The target is a bacterial DUF3127 domain-containing protein: METKILKVVRQGEAFGVQSSKTENGTIQKCNIVLREMGGSKFENEYVCAMLGNLAACRFYEGDVVAATLRFSTHEYQNQVFQEILCTDIVKLNK

The starting binder is an antibody Fv: VH: QITLKESGPTLVKPTQTLTLTCTFSGFSLDDEEGFNSWIRQPPGKALEWLASIWSNDKKSYNPSLKSRLTVTKDTSKNQVVLTMTNMDPVDTATYYCARTYRNFFLYWGQGTLVTVSS VL: DIQMTQSPSSLSTSVGDRVTITCRASQDVDYELAWYQQKPGKAPKLLIYDAFNLLSGVASRFSGSGSGTDFTFTISSLQPEDVATYFCQQKLGLPYTFGQGTKLEIK

Co-folded model of the target and the binder:
Amino acid sequence: METKILKVVRQGEAFGVQSSKTENGTIQKCNIVLREMGGSKFENEYVCAMLGNLAACRFYEGDVVAATLRFSTHEYQNQVFQEILCTDIVKLNK
Amino acid sequence: QITLKESGPTLVKPTQTLTLTCTFSGFSLDDEEGFNSWIRQPPGKALEWLASIWSNDKKSYNPSLKSRLTVTKDTSKNQVVLTMTNMDPVDTATYYCARTYRNFFLYWGQGTLVTVSS
Amino acid sequence: DIQMTQSPSSLSTSVGDRVTITCRASQDVDYELAWYQQKPGKAPKLLIYDAFNLLSGVASRFSGSGSGTDFTFTISSLQPEDVATYFCQQKLGLPYTFGQGTKLEIK
Repeated sequence: METKILKVVRQGEAFGVQSSKTENGTIQKCNIVLREMGGSKFENEYVCAMLGNLAACRFYEGDVVAATLRFSTHEYQNQVFQEILCTDIVKLNK
Repeated sequence: QITLKESGPTLVKPTQTLTLTCTFSGFSLDDEEGFNSWIRQPPGKALEWLASIWSNDKKSYNPSLKSRLTVTKDTSKNQVVLTMTNMDPVDTATYYCARTYRNFFLYWGQGTLVTVSS
Repeated sequence: DIQMTQSPSSLSTSVGDRVTITCRASQDVDYELAWYQQKPGKAPKLLIYDAFNLLSGVASRFSGSGSGTDFTFTISSLQPEDVATYFCQQKLGLPYTFGQGTKLEIK
């Protein structure tokens, strides 16, 4: 896991996803798009998932955040999936 | 190698109950990361999701068909069973089972055409 | 239910051409969208998950883009083996719903 200083491009609304890990069969998720602050049109940009209570947190375009990202690959039934999970995020400025 | 195969009747009369079985190999129904789904495709029309069942026996159904659908599993036989009551000619379709991961349909069976007619 | 609408419904083009297929959702589905290829007489095959991620083993000429309500599927250089029907699928909410498909043919 890696903590980065990033700019919020946008955050989608939270929605329920099916999950066998909860008694209700759902977990909250949202996607947040975070971008590195180098000024190039080719700066890295990440579509990250936020899960559970973190999905209820709201950030706005232009916010500067410290975000902890878990970059992983996951193999499932002979297929490889790329995952980017935001496990912690805090707004750094006012 | 992961395979799924649908089996059951190919011809059903109106009002009868359809029972389809999906037999899996290459994974266990106890796998908590995925779940199993039934999807149908009427001739010349879009795919329609019907039902899903998880390893913990949680189930979900298409609300438009919920009163007619039952999905169950038998882990020892590596099988998932769909039951659909009160069949009608509009239910004529190819029925697929699928292994679902992250709400995608990752692996599909070959499908079985079920025709509903007198 | 979230309605998925594809265009065009059919497309005939030449080997080597760039192919573009669009999918429109009736409400915002974020990145929760997949693309499938279905060859005649066969079940669908997953190509792209989460709008833009190519499934491992899928040829690099396939790509996806978009978010929210408007999505695009692209074949950069059409090959003979790409003749198929292509579907989008939303996974934001139940019931999971599919586009009606785009039948792709070679002239």

The site lies mostly on the target's strands and adjoining loops. The heavy chain covers target His74, Tyr76, Gln77 and Phe81 and reaches the stretch from Gln18 to Glu23. The light chain shares target Phe81 and also meets Arg10, Phe15, Lys29, Asn31, Val33 and Val47.

Numbering is sequential along each chain and follows no antibody scheme. Each variant is compared with the parent, the best design so far. All structures and binding effects here are computed, not measured.

## Light-chain Tyr96Thr

Problem: Light-chain Tyr96, in CDR-L3, only grazes target Gln18. What happens with a smaller threonine?

Solution: The variant ranks about the same, and the parent stays. Thr96 has no steady target contact. Elsewhere, light-chain Asp30 gains a salt bridge to target Arg10 as light-chain Tyr31 loses its hydrogen bond there. The ring at 96 appears to contribute little in this parent.

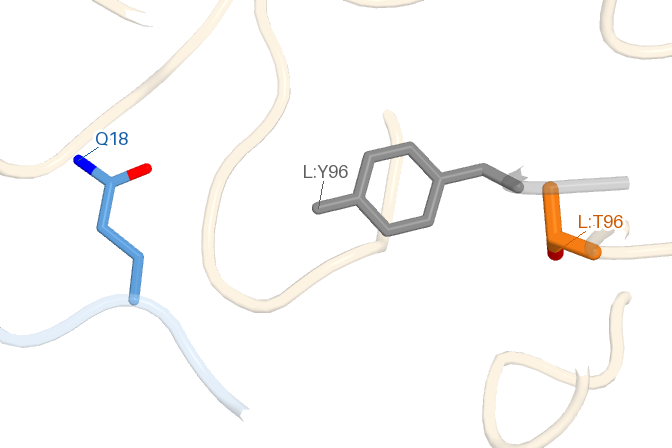
Light-chain Tyr96Thr near target Gln18, with the old side chain gray, the new one orange and target residues blue. These views use one predicted model apiece and draw its polar contacts as dashes; the text counts only contacts that most of the models share.

## Heavy-chain Leu106Arg

Problem: Heavy-chain Leu106, in CDR-H3, rests against target Tyr76, Gln79 and Phe81. How does arginine fare there?

Solution: It ranks worse and is dropped. The complex cannot be modelled with confidence, so its contacts are unknown. A charged group is plausibly a poor substitute for leucine beside aromatic rings.

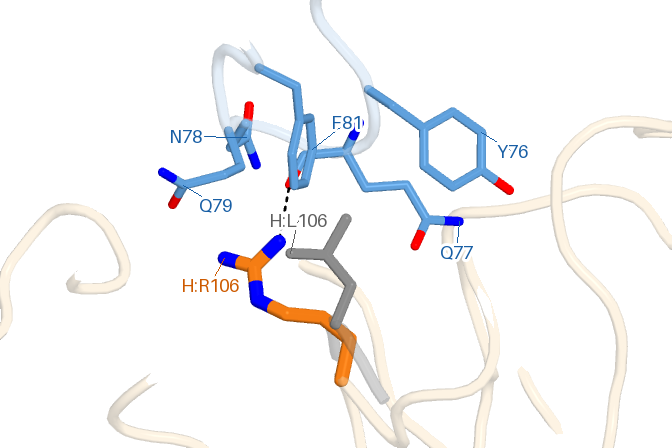
Heavy-chain Leu106Arg with target Tyr76, Gln79 and Phe81.

## Light-chain Tyr31Glu

Problem: In CDR-L1, light-chain Tyr31 hydrogen-bonds to target Arg10 and lies against Asn31, Val33 and Val47. What does glutamate do?

Solution: The replacement is computed to be unfavorable, and the parent stays. No reliable binding geometry emerges. Glutamate could in principle pair with target Arg10, but it probably cannot cover the valines as a ring does.

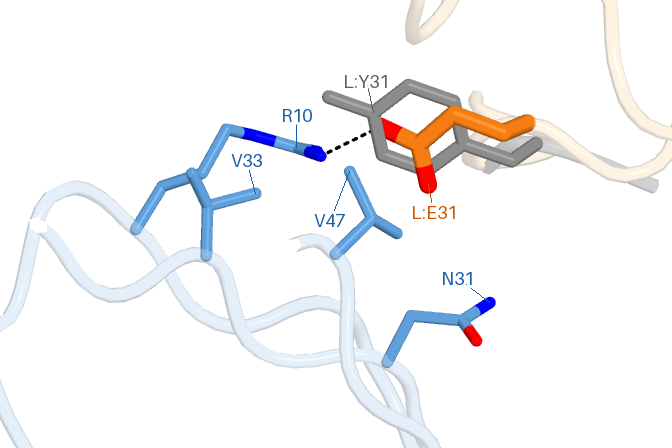
Light-chain Tyr31Glu with target Arg10, Asn31, Val33 and Val47.

## Heavy-chain Gly34Tyr and Arg99Leu

Problem: Heavy-chain Gly34 (CDR-H1) and Arg99 (CDR-H3) both hydrogen-bond to target Tyr76, the glycine through its backbone. What if they become tyrosine and leucine?

Solution: The modelled interface deteriorates, and neither is kept. Tyr34 only brushes target His74 and Tyr76, Leu99 makes no lasting contact, and heavy-chain Asp31 lets go of Tyr76. Disruption around that target ring is a likely cause, though neither replacement can be blamed alone.

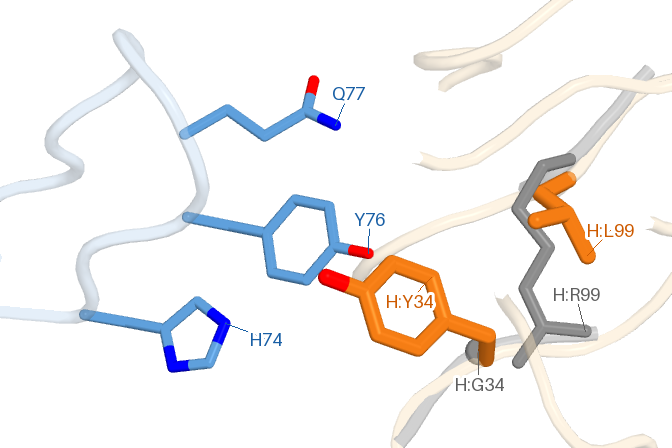
Heavy-chain Gly34Tyr and Arg99Leu with target His74, Tyr76 and Gln77.

## Heavy-chain Arg99Lys and Phe104Met

Problem: In CDR-H3, heavy-chain Arg99 hydrogen-bonds to target Tyr76, while heavy-chain Phe104 has no stable target contact. How do lysine and methionine compare?

Solution: This variant ranks better and becomes the parent. Lys99 lies against target Tyr76, and Met104 lightly touches target Phe81, although heavy-chain Asp31 and Gly34 lose hydrogen bonds. Flexible, unbranched side chains may fit these rings more comfortably, but the credit belongs to the pair.

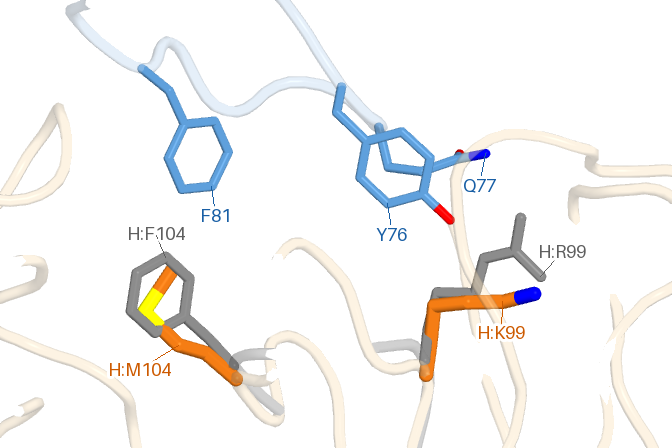
Heavy-chain Arg99Lys and Phe104Met with target Tyr76, Gln77 and Phe81.

## Heavy-chain Tyr101Phe

Problem: Heavy-chain Tyr101, in CDR-H3, hydrogen-bonds to target His74 and sits against Tyr76 and Phe81. What follows when phenylalanine removes its hydroxyl?

Solution: The ranking hardly moves, so tyrosine stays. Phe101 contacts the same target residues without the hydrogen bond, suggesting that the ring matters more than the hydroxyl.

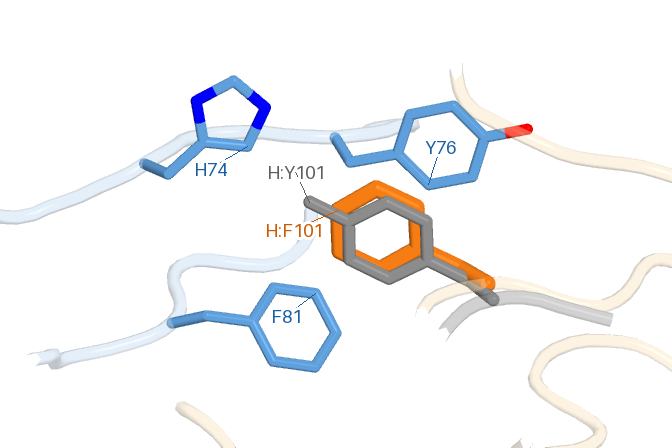
Heavy-chain Tyr101Phe with target His74, Tyr76 and Phe81.

## Heavy-chain Asn103Gln

Problem: Heavy-chain Asn103, in CDR-H3, makes only glancing contact with target Val17 and Gln18. What does glutamine, one methylene longer, change?

Solution: The replacement is computed to be favorable and joins the parent. Gln103 settles against target Val17 and hydrogen-bonds to the backbone of Gln18. The extra length probably brings the amide within reach of the strand while adding nonpolar surface beside the valine.

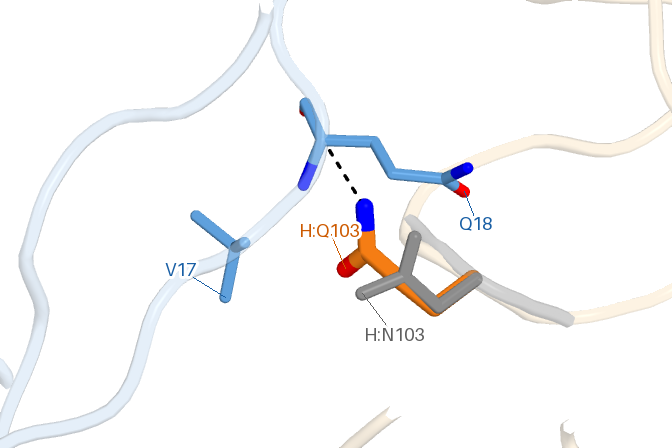
Heavy-chain Asn103Gln with target Val17 and Gln18.

## Light-chain Tyr31Arg

Problem: Light-chain Tyr31 still bonds to target Arg10 and covers Asn31, Val33 and Val47. How does arginine compare?

Solution: The variant ranks worse and is set aside. Arg31 retains the contact with target Val47 but places a positive charge near Arg10, and light-chain Asp30 loses its hydrogen bond to target Asn31. Repulsion and reduced packing probably both contribute.

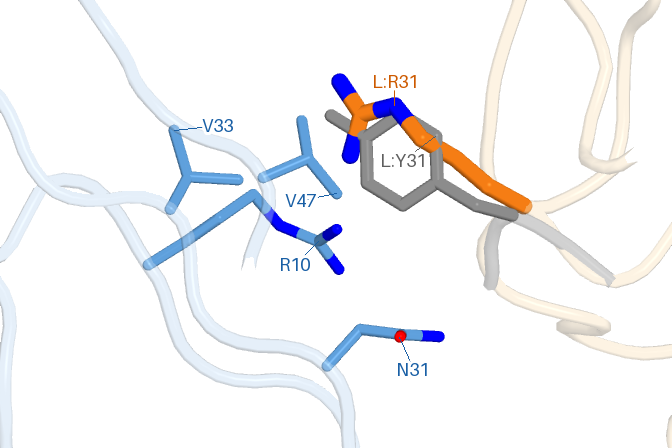
Light-chain Tyr31Arg with target Arg10, Asn31, Val33 and Val47.

## Light-chain Tyr31Phe

Problem: Light-chain Tyr31 combines a hydrogen bond to target Arg10 with packing against Asn31, Val33 and Val47. What happens with phenylalanine?

Solution: The change is computed to be about neutral, and the parent stays. Phe31 preserves the packing without the hydrogen bond, while light-chain Ser67 gains a bond to target Arg10. The hydroxyl appears dispensable when the ring remains.

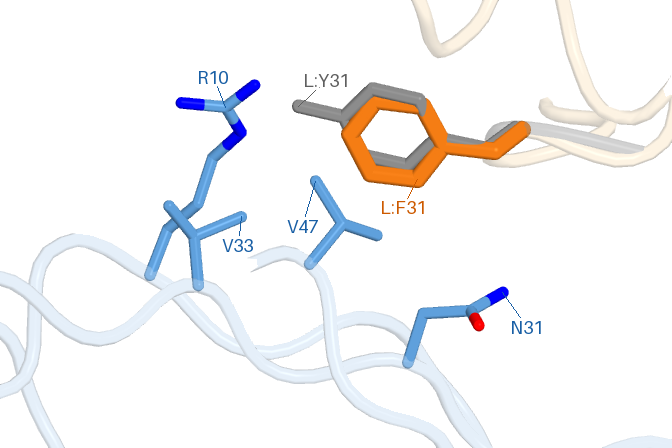
Light-chain Tyr31Phe with target Arg10, Asn31, Val33 and Val47.

## Heavy-chain Tyr107Arg and light-chain Glu32Asp

Problem: Heavy-chain Tyr107 (CDR-H3) rests on target Gln77 and bonds to its backbone. Light-chain Glu32 (CDR-L1) touches target Phe15, forms a salt bridge with Lys29 and hydrogen-bonds to Asn31. What if they become arginine and aspartate?

Solution: The modelled interface deteriorates sharply, and both are discarded. Arg107 scarcely reaches target Gln77. Asp32 keeps only the bond to target Asn31, probably being too short for the salt bridge. Heavy-chain hydrogen bonds to target His74 also vanish, and the damage cannot be divided between the replacements.

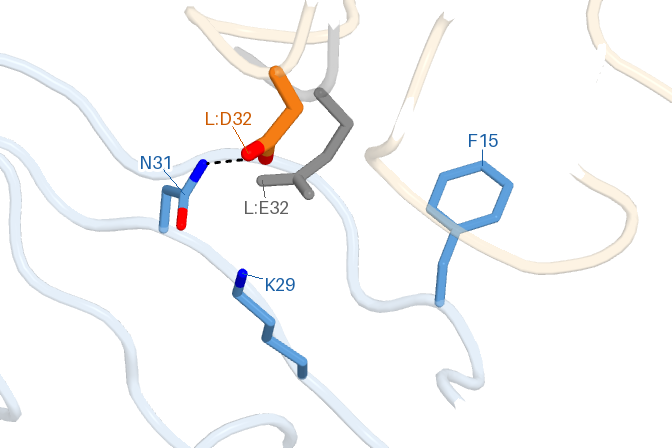
Light-chain Glu32Asp with target Phe15, Lys29 and Asn31.

## Light-chain Tyr31His

Problem: Light-chain Tyr31 spans target Arg10, Asn31, Val33 and Val47. How does histidine's ring fare?

Solution: It ranks worse, so tyrosine remains. His31 contacts only target Val47, and light-chain Asp30 loses its bond to target Asn31. A smaller, more polar ring seems to cover this patch less well than tyrosine or phenylalanine.

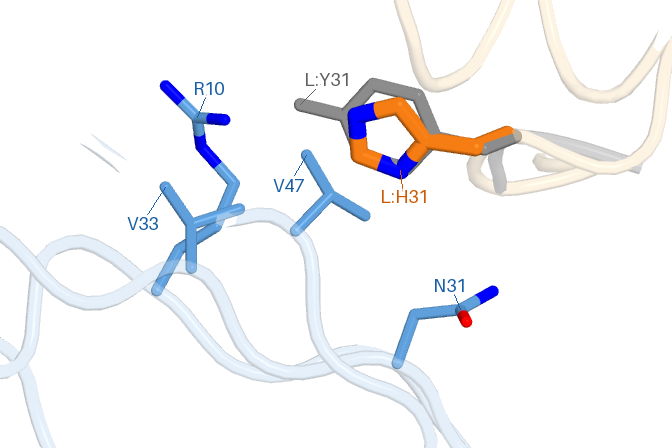
Light-chain Tyr31His with target Arg10, Asn31, Val33 and Val47.

## Light-chain Tyr96Ile

Problem: In the current parent, light-chain Tyr96 lies against target Gln18 and hydrogen-bonds to it. What does isoleucine do?

Solution: The replacement is computed to be unfavorable and is not kept. Ile96 makes no persistent target contact. Threonine is tolerated in the starting design, where Tyr96 hardly engages Gln18, so the difference may reflect the changed parent as much as the side chain.

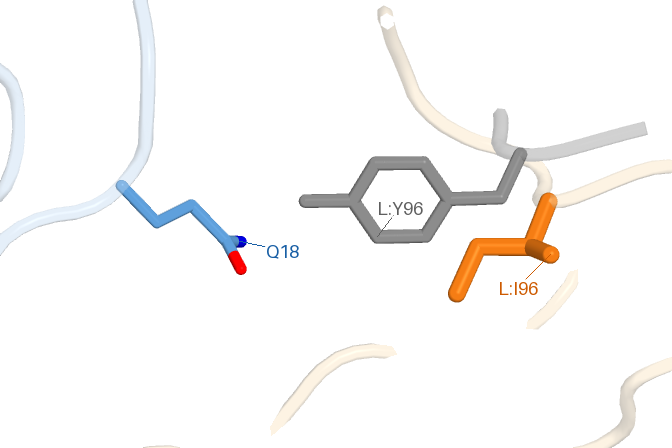
Light-chain Tyr96Ile with target Gln18.

## Light-chain Ser56Tyr

Problem: Light-chain Ser56, in CDR-L2, hydrogen-bonds to target Gln79 and the backbone of Val80. What happens with tyrosine?

Solution: The variant ranks about level with the parent, which stays. Tyr56 leans on target Val80 without those bonds, and heavy-chain Met104 gains packing against target Phe81. Added nonpolar contact may offset the lost polar interactions.

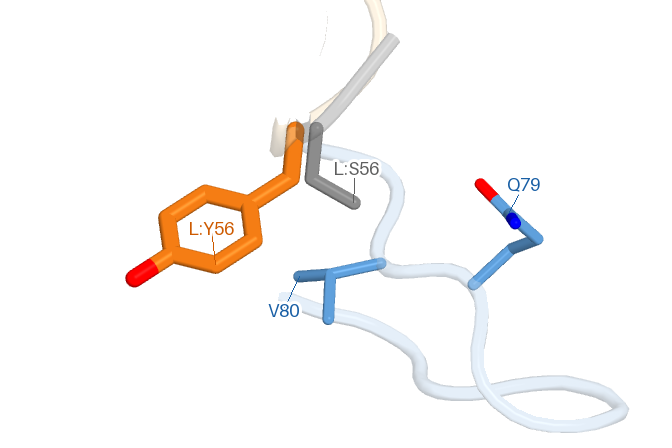
Light-chain Ser56Tyr with target Gln79 and Val80.

## Heavy-chain Lys99Phe and Arg102Tyr

Problem: In CDR-H3, heavy-chain Lys99 lies against target Tyr76, while heavy-chain Arg102 touches target Phe81 and forms a salt bridge with Glu83. How do two aromatic replacements fare?

Solution: The variant ranks far worse and is dropped. Phe99 contacts target Tyr76 and Gln77, but heavy-chain Leu106 and Tyr107 lose packing there. Tyr102 touches target His74 and hydrogen-bonds to Glu83. Crowding, the lost charge pair, or both could be responsible.

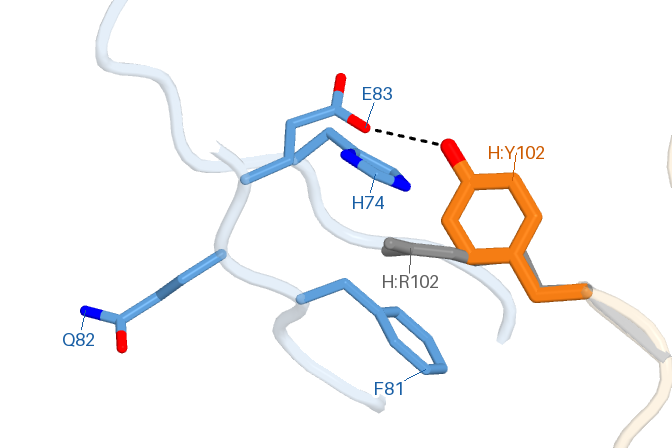
Heavy-chain Arg102Tyr with target His74, Phe81, Gln82 and Glu83.

## Heavy-chain Trp54Leu

Problem: Heavy-chain Trp54, in CDR-H2, sits against target Gln18 and Ser20. What does leucine change?

Solution: The modelled interface improves greatly, making this variant the parent. Leu54 contacts target Gln18, Ser19, Ser20 and Gly25. Nearby, heavy-chain Ser55 gains a hydrogen bond to target Ser20, and heavy-chain Asn56 gains one to the backbone of target Thr22. The smaller side chain probably lets CDR-H2 and the target loop fit together more closely.

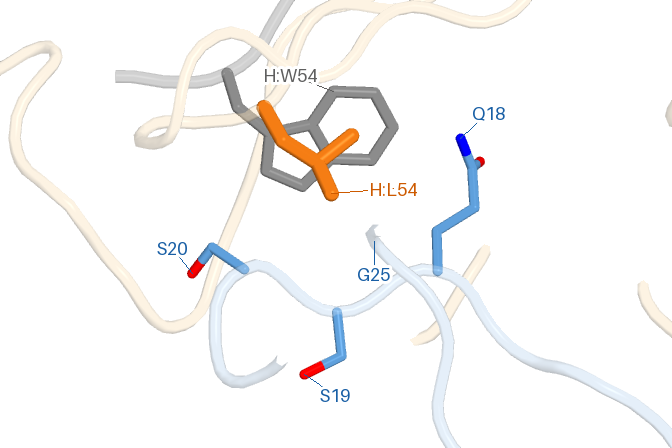
Heavy-chain Trp54Leu with target Gln18, Ser19, Ser20 and Gly25.

## Heavy-chain Asn56Val

Problem: Heavy-chain Asn56, in CDR-H2, touches target Ser20 and hydrogen-bonds to the backbones of Ser20 and Thr22. How does valine compare?

Solution: The ranking is essentially unchanged, and asparagine stays. Val56 still rests against target Ser20, though its side chain cannot form hydrogen bonds. A new backbone bond from heavy-chain Ser55 to target Ser20 may compensate.

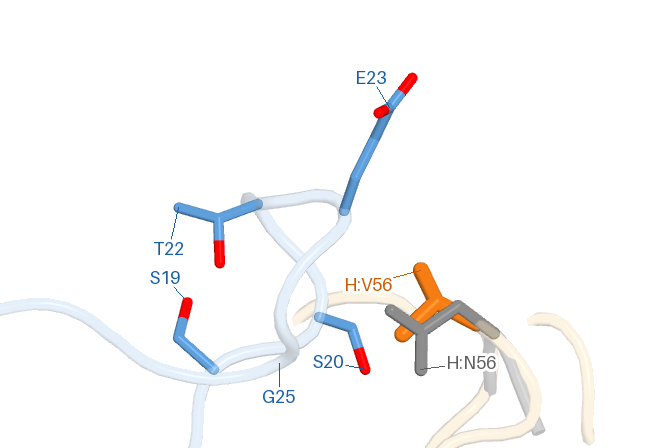
Heavy-chain Asn56Val with the target loop around Ser20 and Thr22.

## Heavy-chain Tyr101Pro

Problem: Heavy-chain Tyr101 now lies against target Tyr76 and Phe81. What does proline do at this CDR-H3 position?

Solution: It is computed to be strongly unfavorable, and the parent stands. Pro101 reaches only target Tyr76, and heavy-chain Gln103 loses its bond to the backbone of target Gln18. Unlike phenylalanine, proline removes the aromatic ring and restricts the backbone, and either could explain the result.

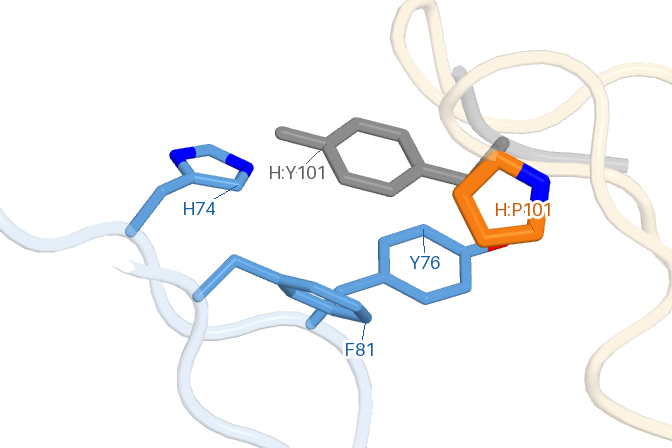
Heavy-chain Tyr101Pro with target His74, Tyr76 and Phe81.

## The resulting design

The best design carries heavy-chain Trp54Leu, Arg99Lys, Asn103Gln and Phe104Met, with the light chain unchanged. It ranks far better than the start, and its interface is predicted with confidence.

Its sequence is: VH: QITLKESGPTLVKPTQTLTLTCTFSGFSLDDEEGFNSWIRQPPGKALEWLASILSNDKKSYNPSLKSRLTVTKDTSKNQVVLTMTNMDPVDTATYYCAKTYRQMFLYWGQGTLVTVSS VL: DIQMTQSPSSLSTSVGDRVTITCRASQDVDYELAWYQQKPGKAPKLLIYDAFNLLSGVASRFSGSGSGTDFTFTISSLQPEDVATYFCQQKLGLPYTFGQGTKLEIK

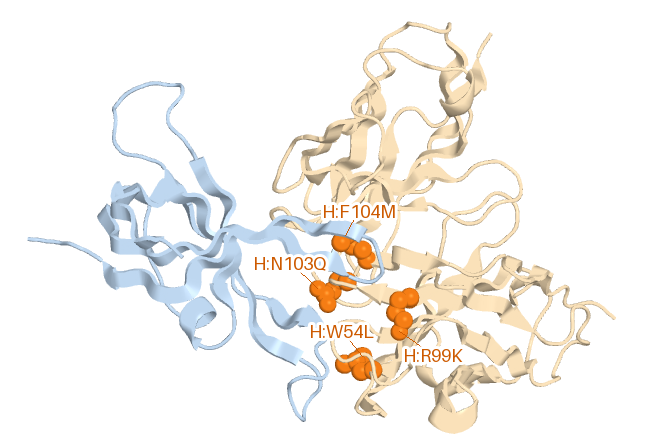
The whole final complex, with the target pale blue, the binder pale orange and side chains that differ from the start as orange spheres.

## What this target wants

Around target Tyr76 and Phe81, the predictions favor an aromatic ring at heavy-chain 101, leucine at 106, and lysine at 99 together with methionine at 104. Along target Val17 to Gly25, they favor fit over bulk: leucine rather than tryptophan at heavy-chain 54, and glutamine at 103 to reach the target backbone. Light-chain Tyr96 is worth keeping once it engages target Gln18.

Over target Val33 and Val47, the predictions favor tyrosine or phenylalanine at light-chain 31. The hydroxyls there and at heavy-chain 101 appear optional, and position 56 in each chain tolerates the replacement tried.

The predictions disfavor glutamate, arginine or histidine at light-chain 31, arginine at heavy-chain 106 and proline at heavy-chain 101. Less certainly, because the evidence comes from paired replacements, they favor retaining heavy-chain Gly34, Arg102 and Tyr107, along with light-chain Glu32 opposite target Lys29.